The target is a flavodoxin-like domain-containing protein from Thermodesulfobacteriota. Its site is a largely hydrophobic helix with the loops around it, and the starting design is a 65-residue, three-helix minibinder.

Target sequence: MDLYYFSYTGTSKEIALALARRFNAIPKEIKTYSFPYSFWLLLSFIPGFEIRANFEPPQSPYGVLVFPKWTFNCPPVTYFLKKISFEKLILIITYGGWREIPYGEYYKKLASKNCKEVEVIYIKRKLWERKKELSLLEIERNIKEVLNQFK

Starting binder sequence: SDEELRRETIELFREIQRILERKNGPGLIDAEYVYRKFKHKVETMSIEEAREYLERLRELYREVQ

At the outset, the binder's F13, I16, Q17, L20 and L60 gather around target L42, while its F38, Y53, R56 and L57 surround target F45. Binder E52 forms a salt bridge with target R99. Every structure and binding effect here is computed, not measured.

## Step 1: Position 45

M to R at binder position 45 appears severely detrimental to predicted binding. The loop methionine has no steady contact with the target, and the arginine variant cannot be placed reliably, so the contacts do not explain the loss. The starting sequence remains the working design.

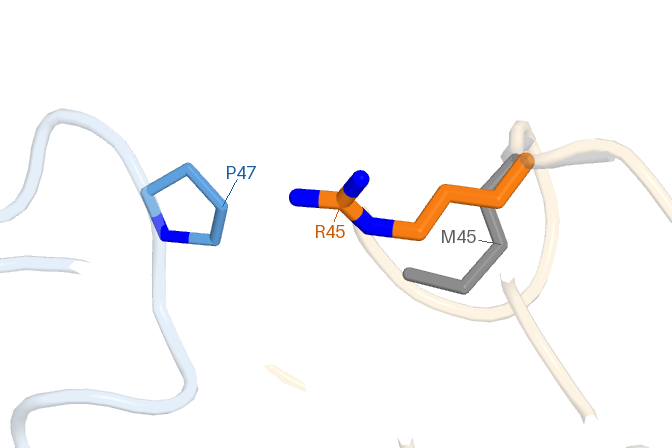
M to R at position 45, overlaid on the earlier pose near target P47, with the old side chain gray, the new one orange and the target blue. Only one of the repeated predictions is pictured each time, with dashes for its possible hydrogen bonds; the text goes by what most predictions agree on, which may be fewer bonds.

## Step 2: Positions 17, 38 and 57

The variant with Q to M at position 17, F to W at 38 and L to Y at 57 seems, as modelled, to bind far less strongly than the working design. Q17 lies against target L42, F38 against target F45 and I46, and L57 against target F45. No convincing complex emerges afterward. Larger rings may crowd target F45, though no mutation is tested alone. All are dropped.

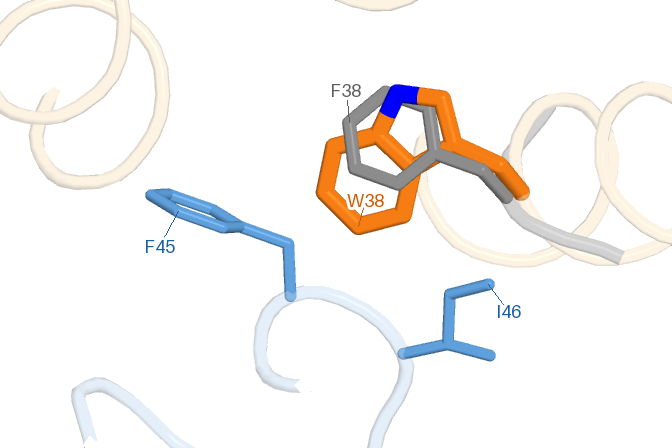
F to W at position 38, overlaid on the earlier pose beside target F45 and I46.

## Step 3: Position 20

L to M at position 20 makes for an essentially unchanged binder in the prediction. Both side chains reach from helix 1 to target S38, F39 and L42, suggesting that a similarly sized hydrophobe can do the same job. Binder R56 also picks up target F72, to no evident benefit. Leucine stays.

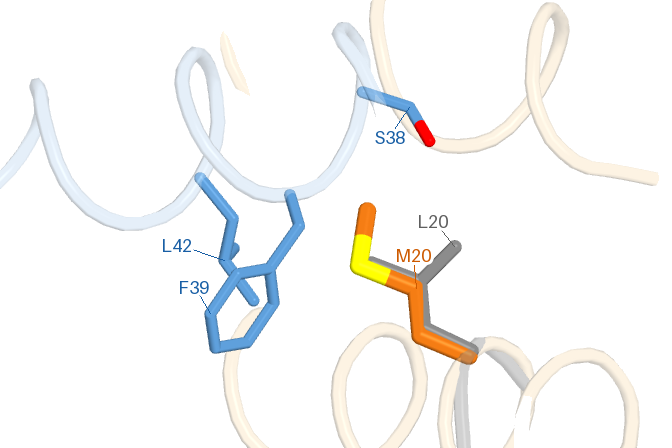
L to M at position 20, with target S38, F39 and L42.

## Step 4: Positions 24, 41 and 53

With N to Y at position 24, K to S at 41 and Y to V at 53, the binder is expected to bind more avidly. Y24 keeps the helix 1 contact with target P36, and aromatic rings generally pair well with proline. In helix 2, K41 grazes target I46 and P47, and serine only the latter. In helix 3, V53 keeps target F45 and F72 but releases P47. Elsewhere, Q17 eases off target L42 and R56 off target T71. The credit cannot be divided, and all three mutations enter the working design.

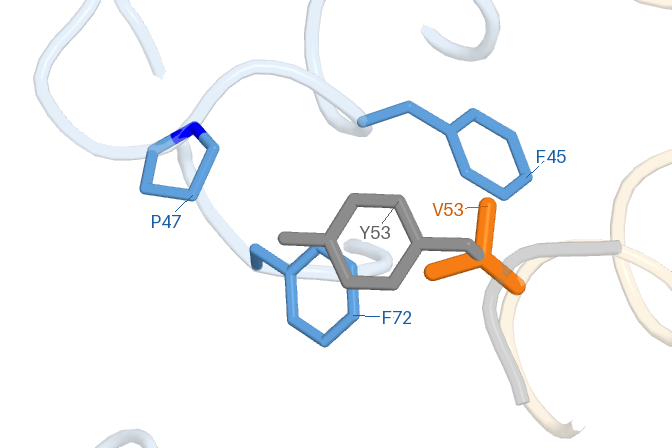
Y to V at position 53, with target F45, P47 and F72.

## Step 5: Positions 13, 28 and 53

The variant with F to V at position 13, L to I at 28 and V to F at 53 is predicted to bind far less tightly. Beforehand, F13 meets target L42, loop residue L28 meets target F35, and V53 meets target F45 and F72. Afterward, the binder's placement is uncertain. Losing the ring at 13 is one possible cause, and the set is discarded.

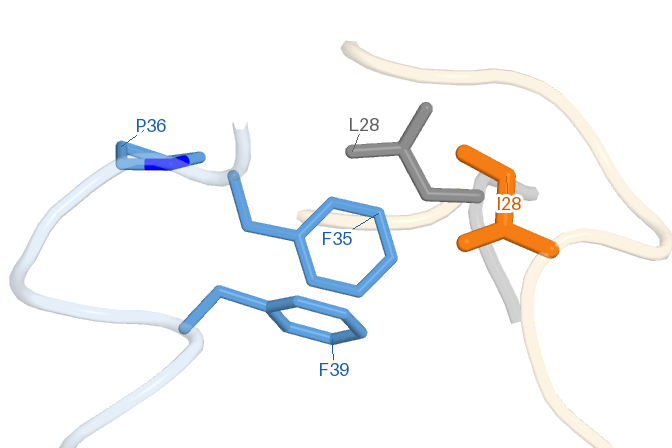
L to I at position 28, with target F35, P36 and F39.

## Step 6: Positions 37, 52 and 56

Together, K to I at position 37, E to D at 52 and R to V at 56 appear highly detrimental to computed binding. K37 rests on target I46, E52 touches target W98 and pairs with R99, and R56 lies on target F45 and W98. The variant yields no trustworthy complex. Its shorter side chains may lack the reach for this packing and salt bridge. None is kept.

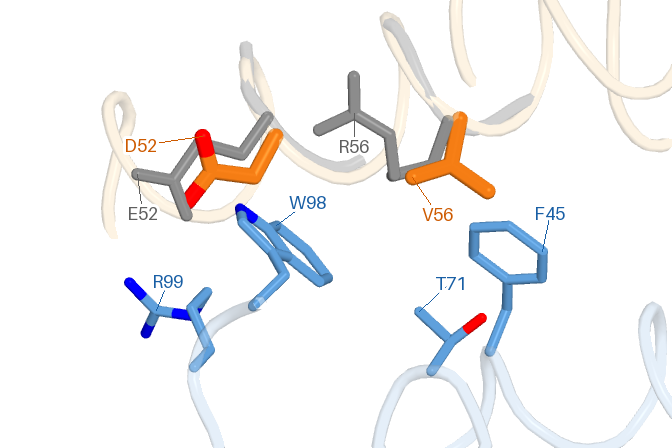
R to V at position 56 and E to D at 52, overlaid on the earlier pose with target F45, T71, W98 and R99.

## Step 7: Position 20

With L to R at position 20, the modelled variant seems to bind much less strongly. Leucine nestles among target S38, F39 and L42, whereas arginine leaves no reliable binding mode. Since methionine is tolerated, the likely problem is a bulky, charged group in a nonpolar patch. L20 remains.

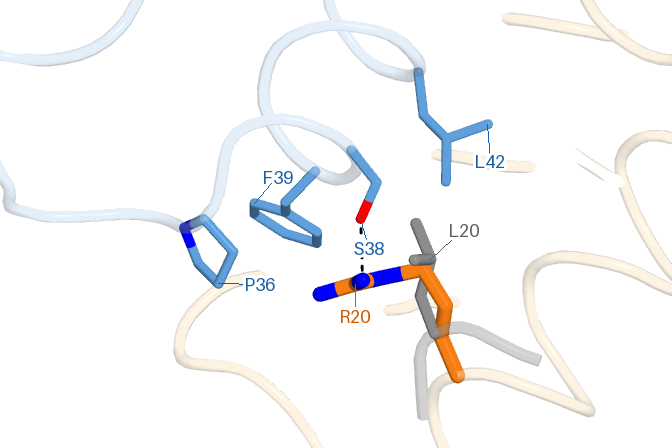
L to R at position 20, with target P36, S38, F39 and L42.

## Step 8: Position 45

M to R at position 45 makes for a better predicted binder. Unlike methionine, arginine settles against target P47 and F72, and binder K37 gains target F49. Arginine's long chain and flat, charged tip suit ring surfaces.

The same mutation fares very badly in step 1, so its value depends on the step 4 changes. Perhaps replacing Y53, which also contacts target P47 and F72, makes room for it. R45 joins the working design.

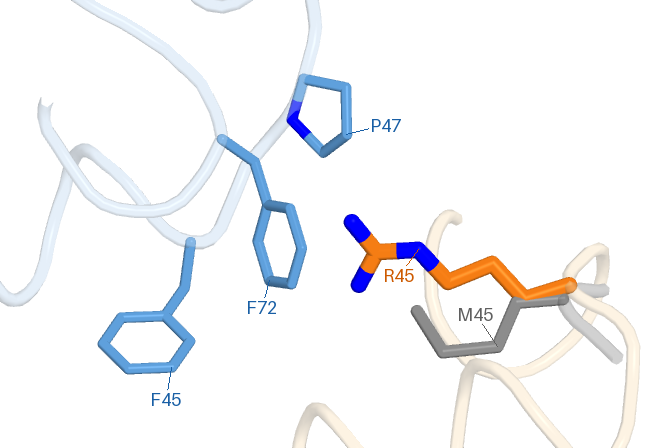
M to R at position 45, with target F45, P47 and F72.

## Step 9: Position 57

With L to I at position 57, the binder is expected to bind much as before. Either isomer presents a hydrophobic surface from helix 3 to target F45. New contacts from R56 to target T71 and L60 to target F45 bring no clear advantage, so L57 stays.

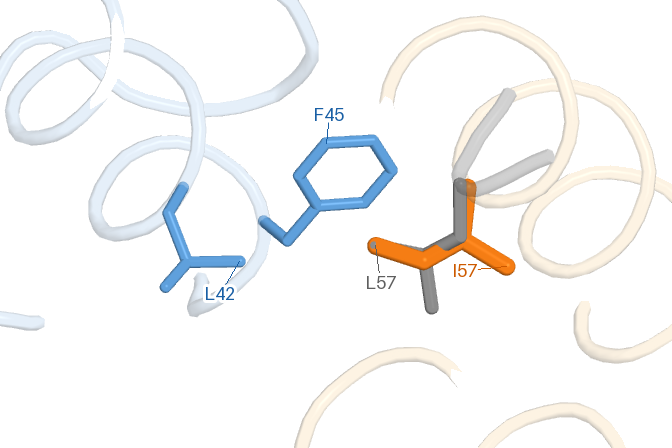
L to I at position 57, with target L42 and F45.

## Step 10: Positions 24, 29 and 63

The variant with Y to F at position 24, I to V at 29 and E to R at 63 is computed to bind far less tightly. F24 keeps target P36 and adds F39, but loop position 29 retreats from target F35, F39 and I51 to F35 alone. Position 63 loses a faint touch on target L41, and V53 loses target F45. Thinner hydrophobic packing may contribute, and the set is rejected.

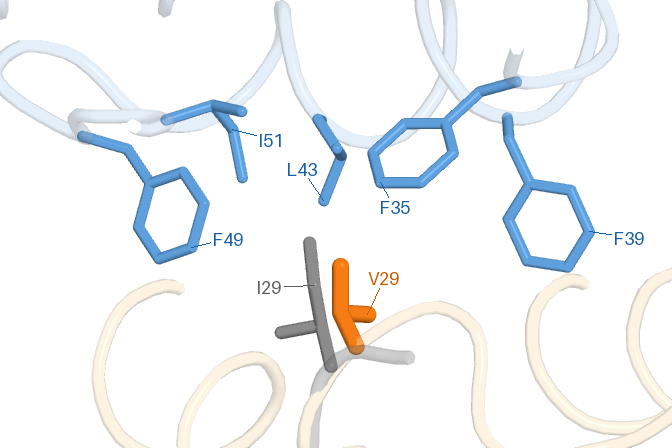
I to V at position 29, with target F35, F39, L43, F49 and I51.

## Step 11: Position 17

Q to L at position 17 appears inconsequential for predicted binding. Leucine sits against target L42, which glutamine now only brushes. F13 gains target I46 while I29 loses target I51, so the changes may cancel. Q17 is retained.

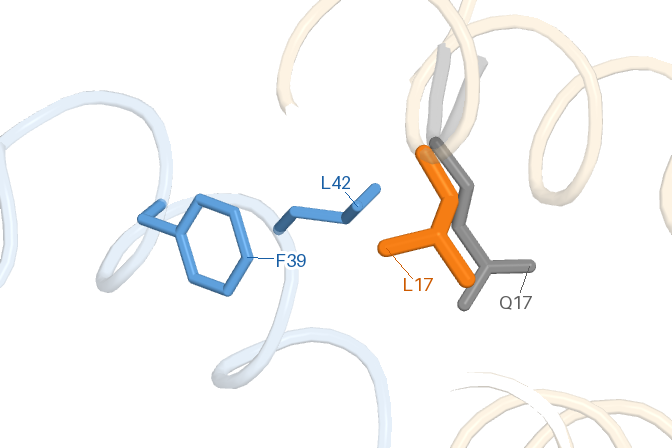
Q to L at position 17, with target F39 and L42.

## Step 12: Position 17

With Q to I at position 17, the modelled variant seems to bind about as strongly as the working design. Both residues merely skim target L42. F13 gains target I46 and R56 gains target T71, while binder I29, R45 and V53 lose target I51, F72 and F45, respectively. Extra hydrophobicity here apparently buys little, and glutamine stays.

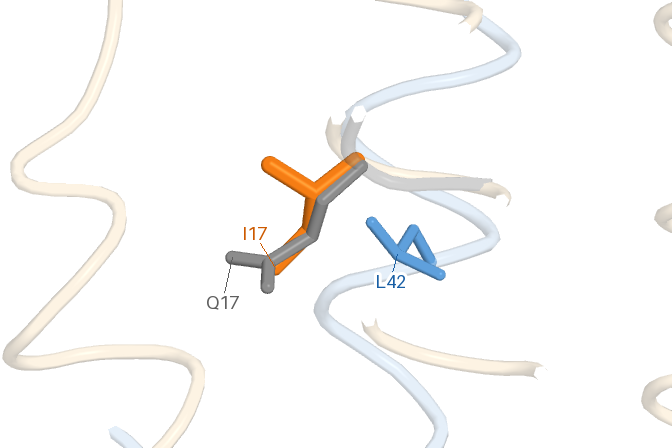
Q to I at position 17, with target L42.

## Step 13: Positions 24, 28 and 60

Combining Y to F at position 24, L to I at 28 and L to A at 60 makes for a far worse predicted binder. Positions 24 and 28 hold on to target P36 and Y33, respectively. In helix 3, however, L60 covers target L41 and L42, while alanine scarcely reaches L41. That gap is a plausible cause, though the other mutations may contribute. None carries forward.

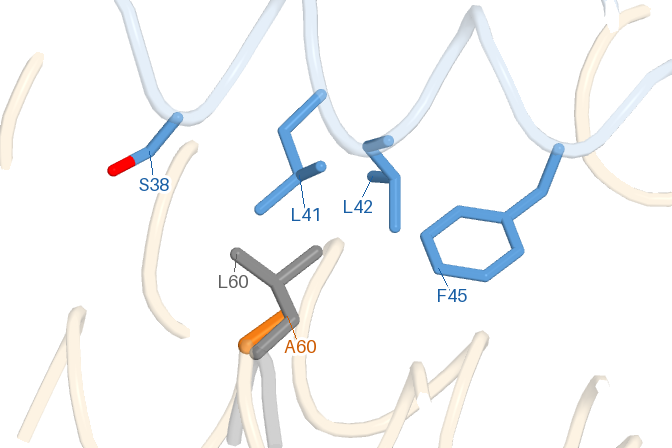
L to A at position 60, with target S38, L41, L42 and F45.

## Step 14: Position 45

With R to K at position 45, the prediction is that the binder may well bind just as before. Lysine gives up target F72 and only grazes P47, while binder Q17 regains target L42. Arginine's packing therefore seems dispensable, and a long, positive side chain may be what counts in this background. R45 stays.

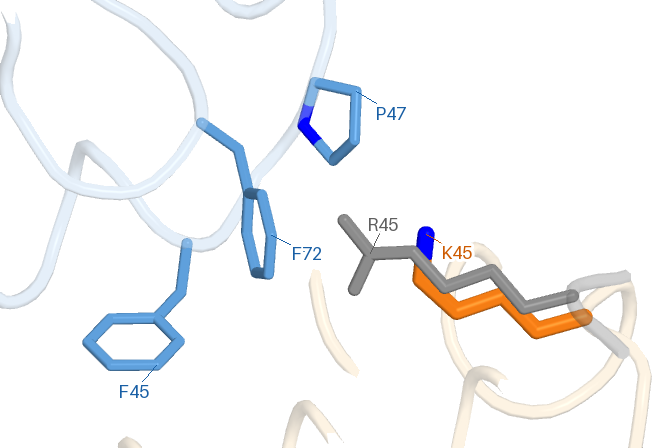
R to K at position 45, with target F45, P47 and F72.

## Step 15: Positions 28, 29 and 60

The variant with L to I at position 28, I to V at 29 and L to A at 60 is predicted to bind less tightly. I28 keeps target Y33 and adds F35, V29 keeps target F39 but trades F35 and I51 for F49, and A60 hardly reaches target L41.

Elsewhere, F13 gains target F45, S41 hydrogen-bonds to that residue's backbone, and E49 forms a salt bridge with target R99. These gains may explain why the loss is milder than in step 13. The working design stands.

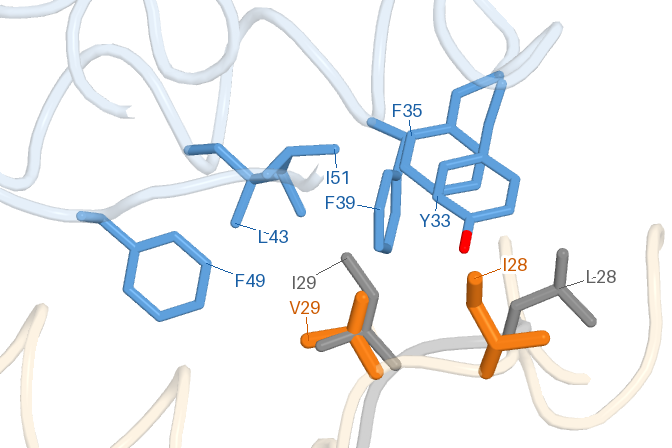
I to V at position 29 and L to I at 28, with target Y33, F35, F39, F49 and I51.

## Step 16: Position 13

F to I at position 13 appears strongly detrimental to modelled binding. The helix 1 phenylalanine rests on target L42, and with isoleucine no dependable complex is found. Hydrophobicity alone seems insufficient: a smaller, beta-branched residue may underfill the space or weaken the helix, as valine might in step 5. F13 is kept.

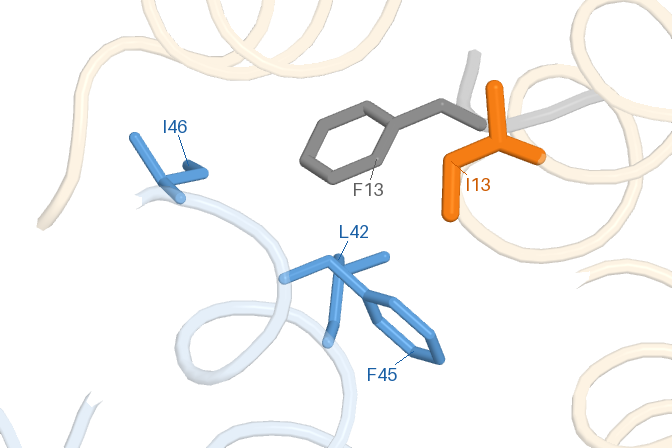
F to I at position 13, with target L42, F45 and I46.

## Step 17: Positions 24, 63 and 64

The variant with Y to T at position 24, E to M at 63 and V to A at 64 seems, by computation, to bind far less strongly. Position 24 moves from target P36 to F39. At the end of helix 3, position 63 still brushes target L41, while 64 loses its light touch on target S38. Removing the ring from the proline may matter, but that effect is not isolated. All three are dropped.

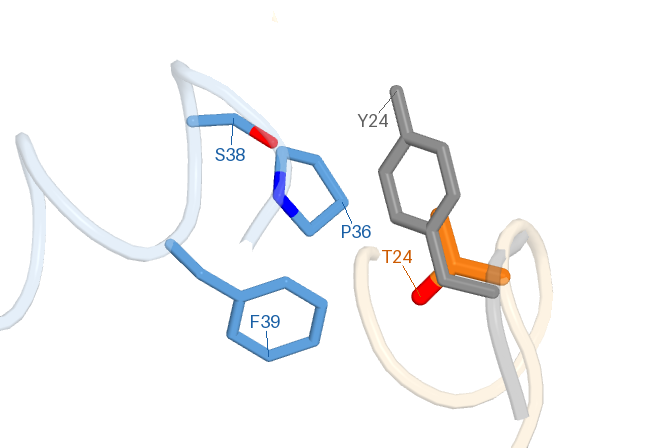
Y to T at position 24, with target P36, S38 and F39.

## The resulting design

The best design is the one from step 8, predicted to bind far better than the start. It carries N to Y at position 24, K to S at 41, M to R at 45 and Y to V at 53.

Final binder sequence: SDEELRRETIELFREIQRILERKYGPGLIDAEYVYRKFKHSVETRSIEEAREVLERLRELYREVQ

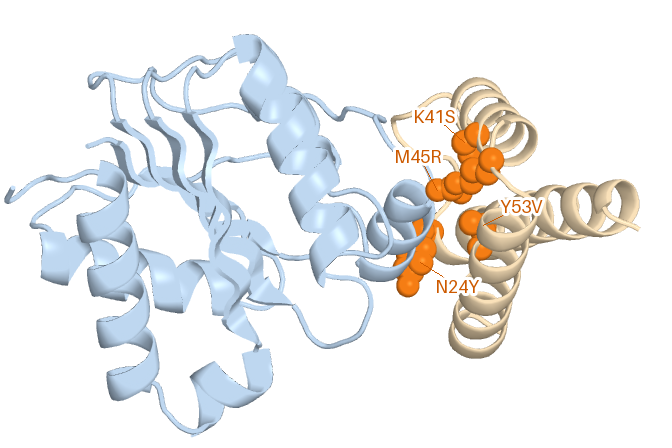
The final complex, with the target pale blue, the binder pale orange and side chains that differ from the start as orange spheres.

## What this target wants

The predictions favor broad hydrophobic coverage. Binder F13, I16, L20 and L60 surround target L42, and binder F38, V53, R56 and L57 surround target F45. Binder Y33, V34 and K37 cover target F49.

Single mutations support phenylalanine at binder position 13, leucine or methionine at 20, and leucine or isoleucine at 57, while 17 is permissive. Arginine or lysine suits 45 when Y24, S41 and V53 are present. Combined mutations suggest, less firmly, keeping tyrosine at 24, isoleucine at 29, leucine at 60 and long side chains at 37, 52 and 56.

The predictions disfavor arginine at 20, beta-branched residues at 13, and arginine at 45 in the starting background. They also caution against enlarging several residues around target F45 at once, and against assuming that an added contact will improve predicted binding.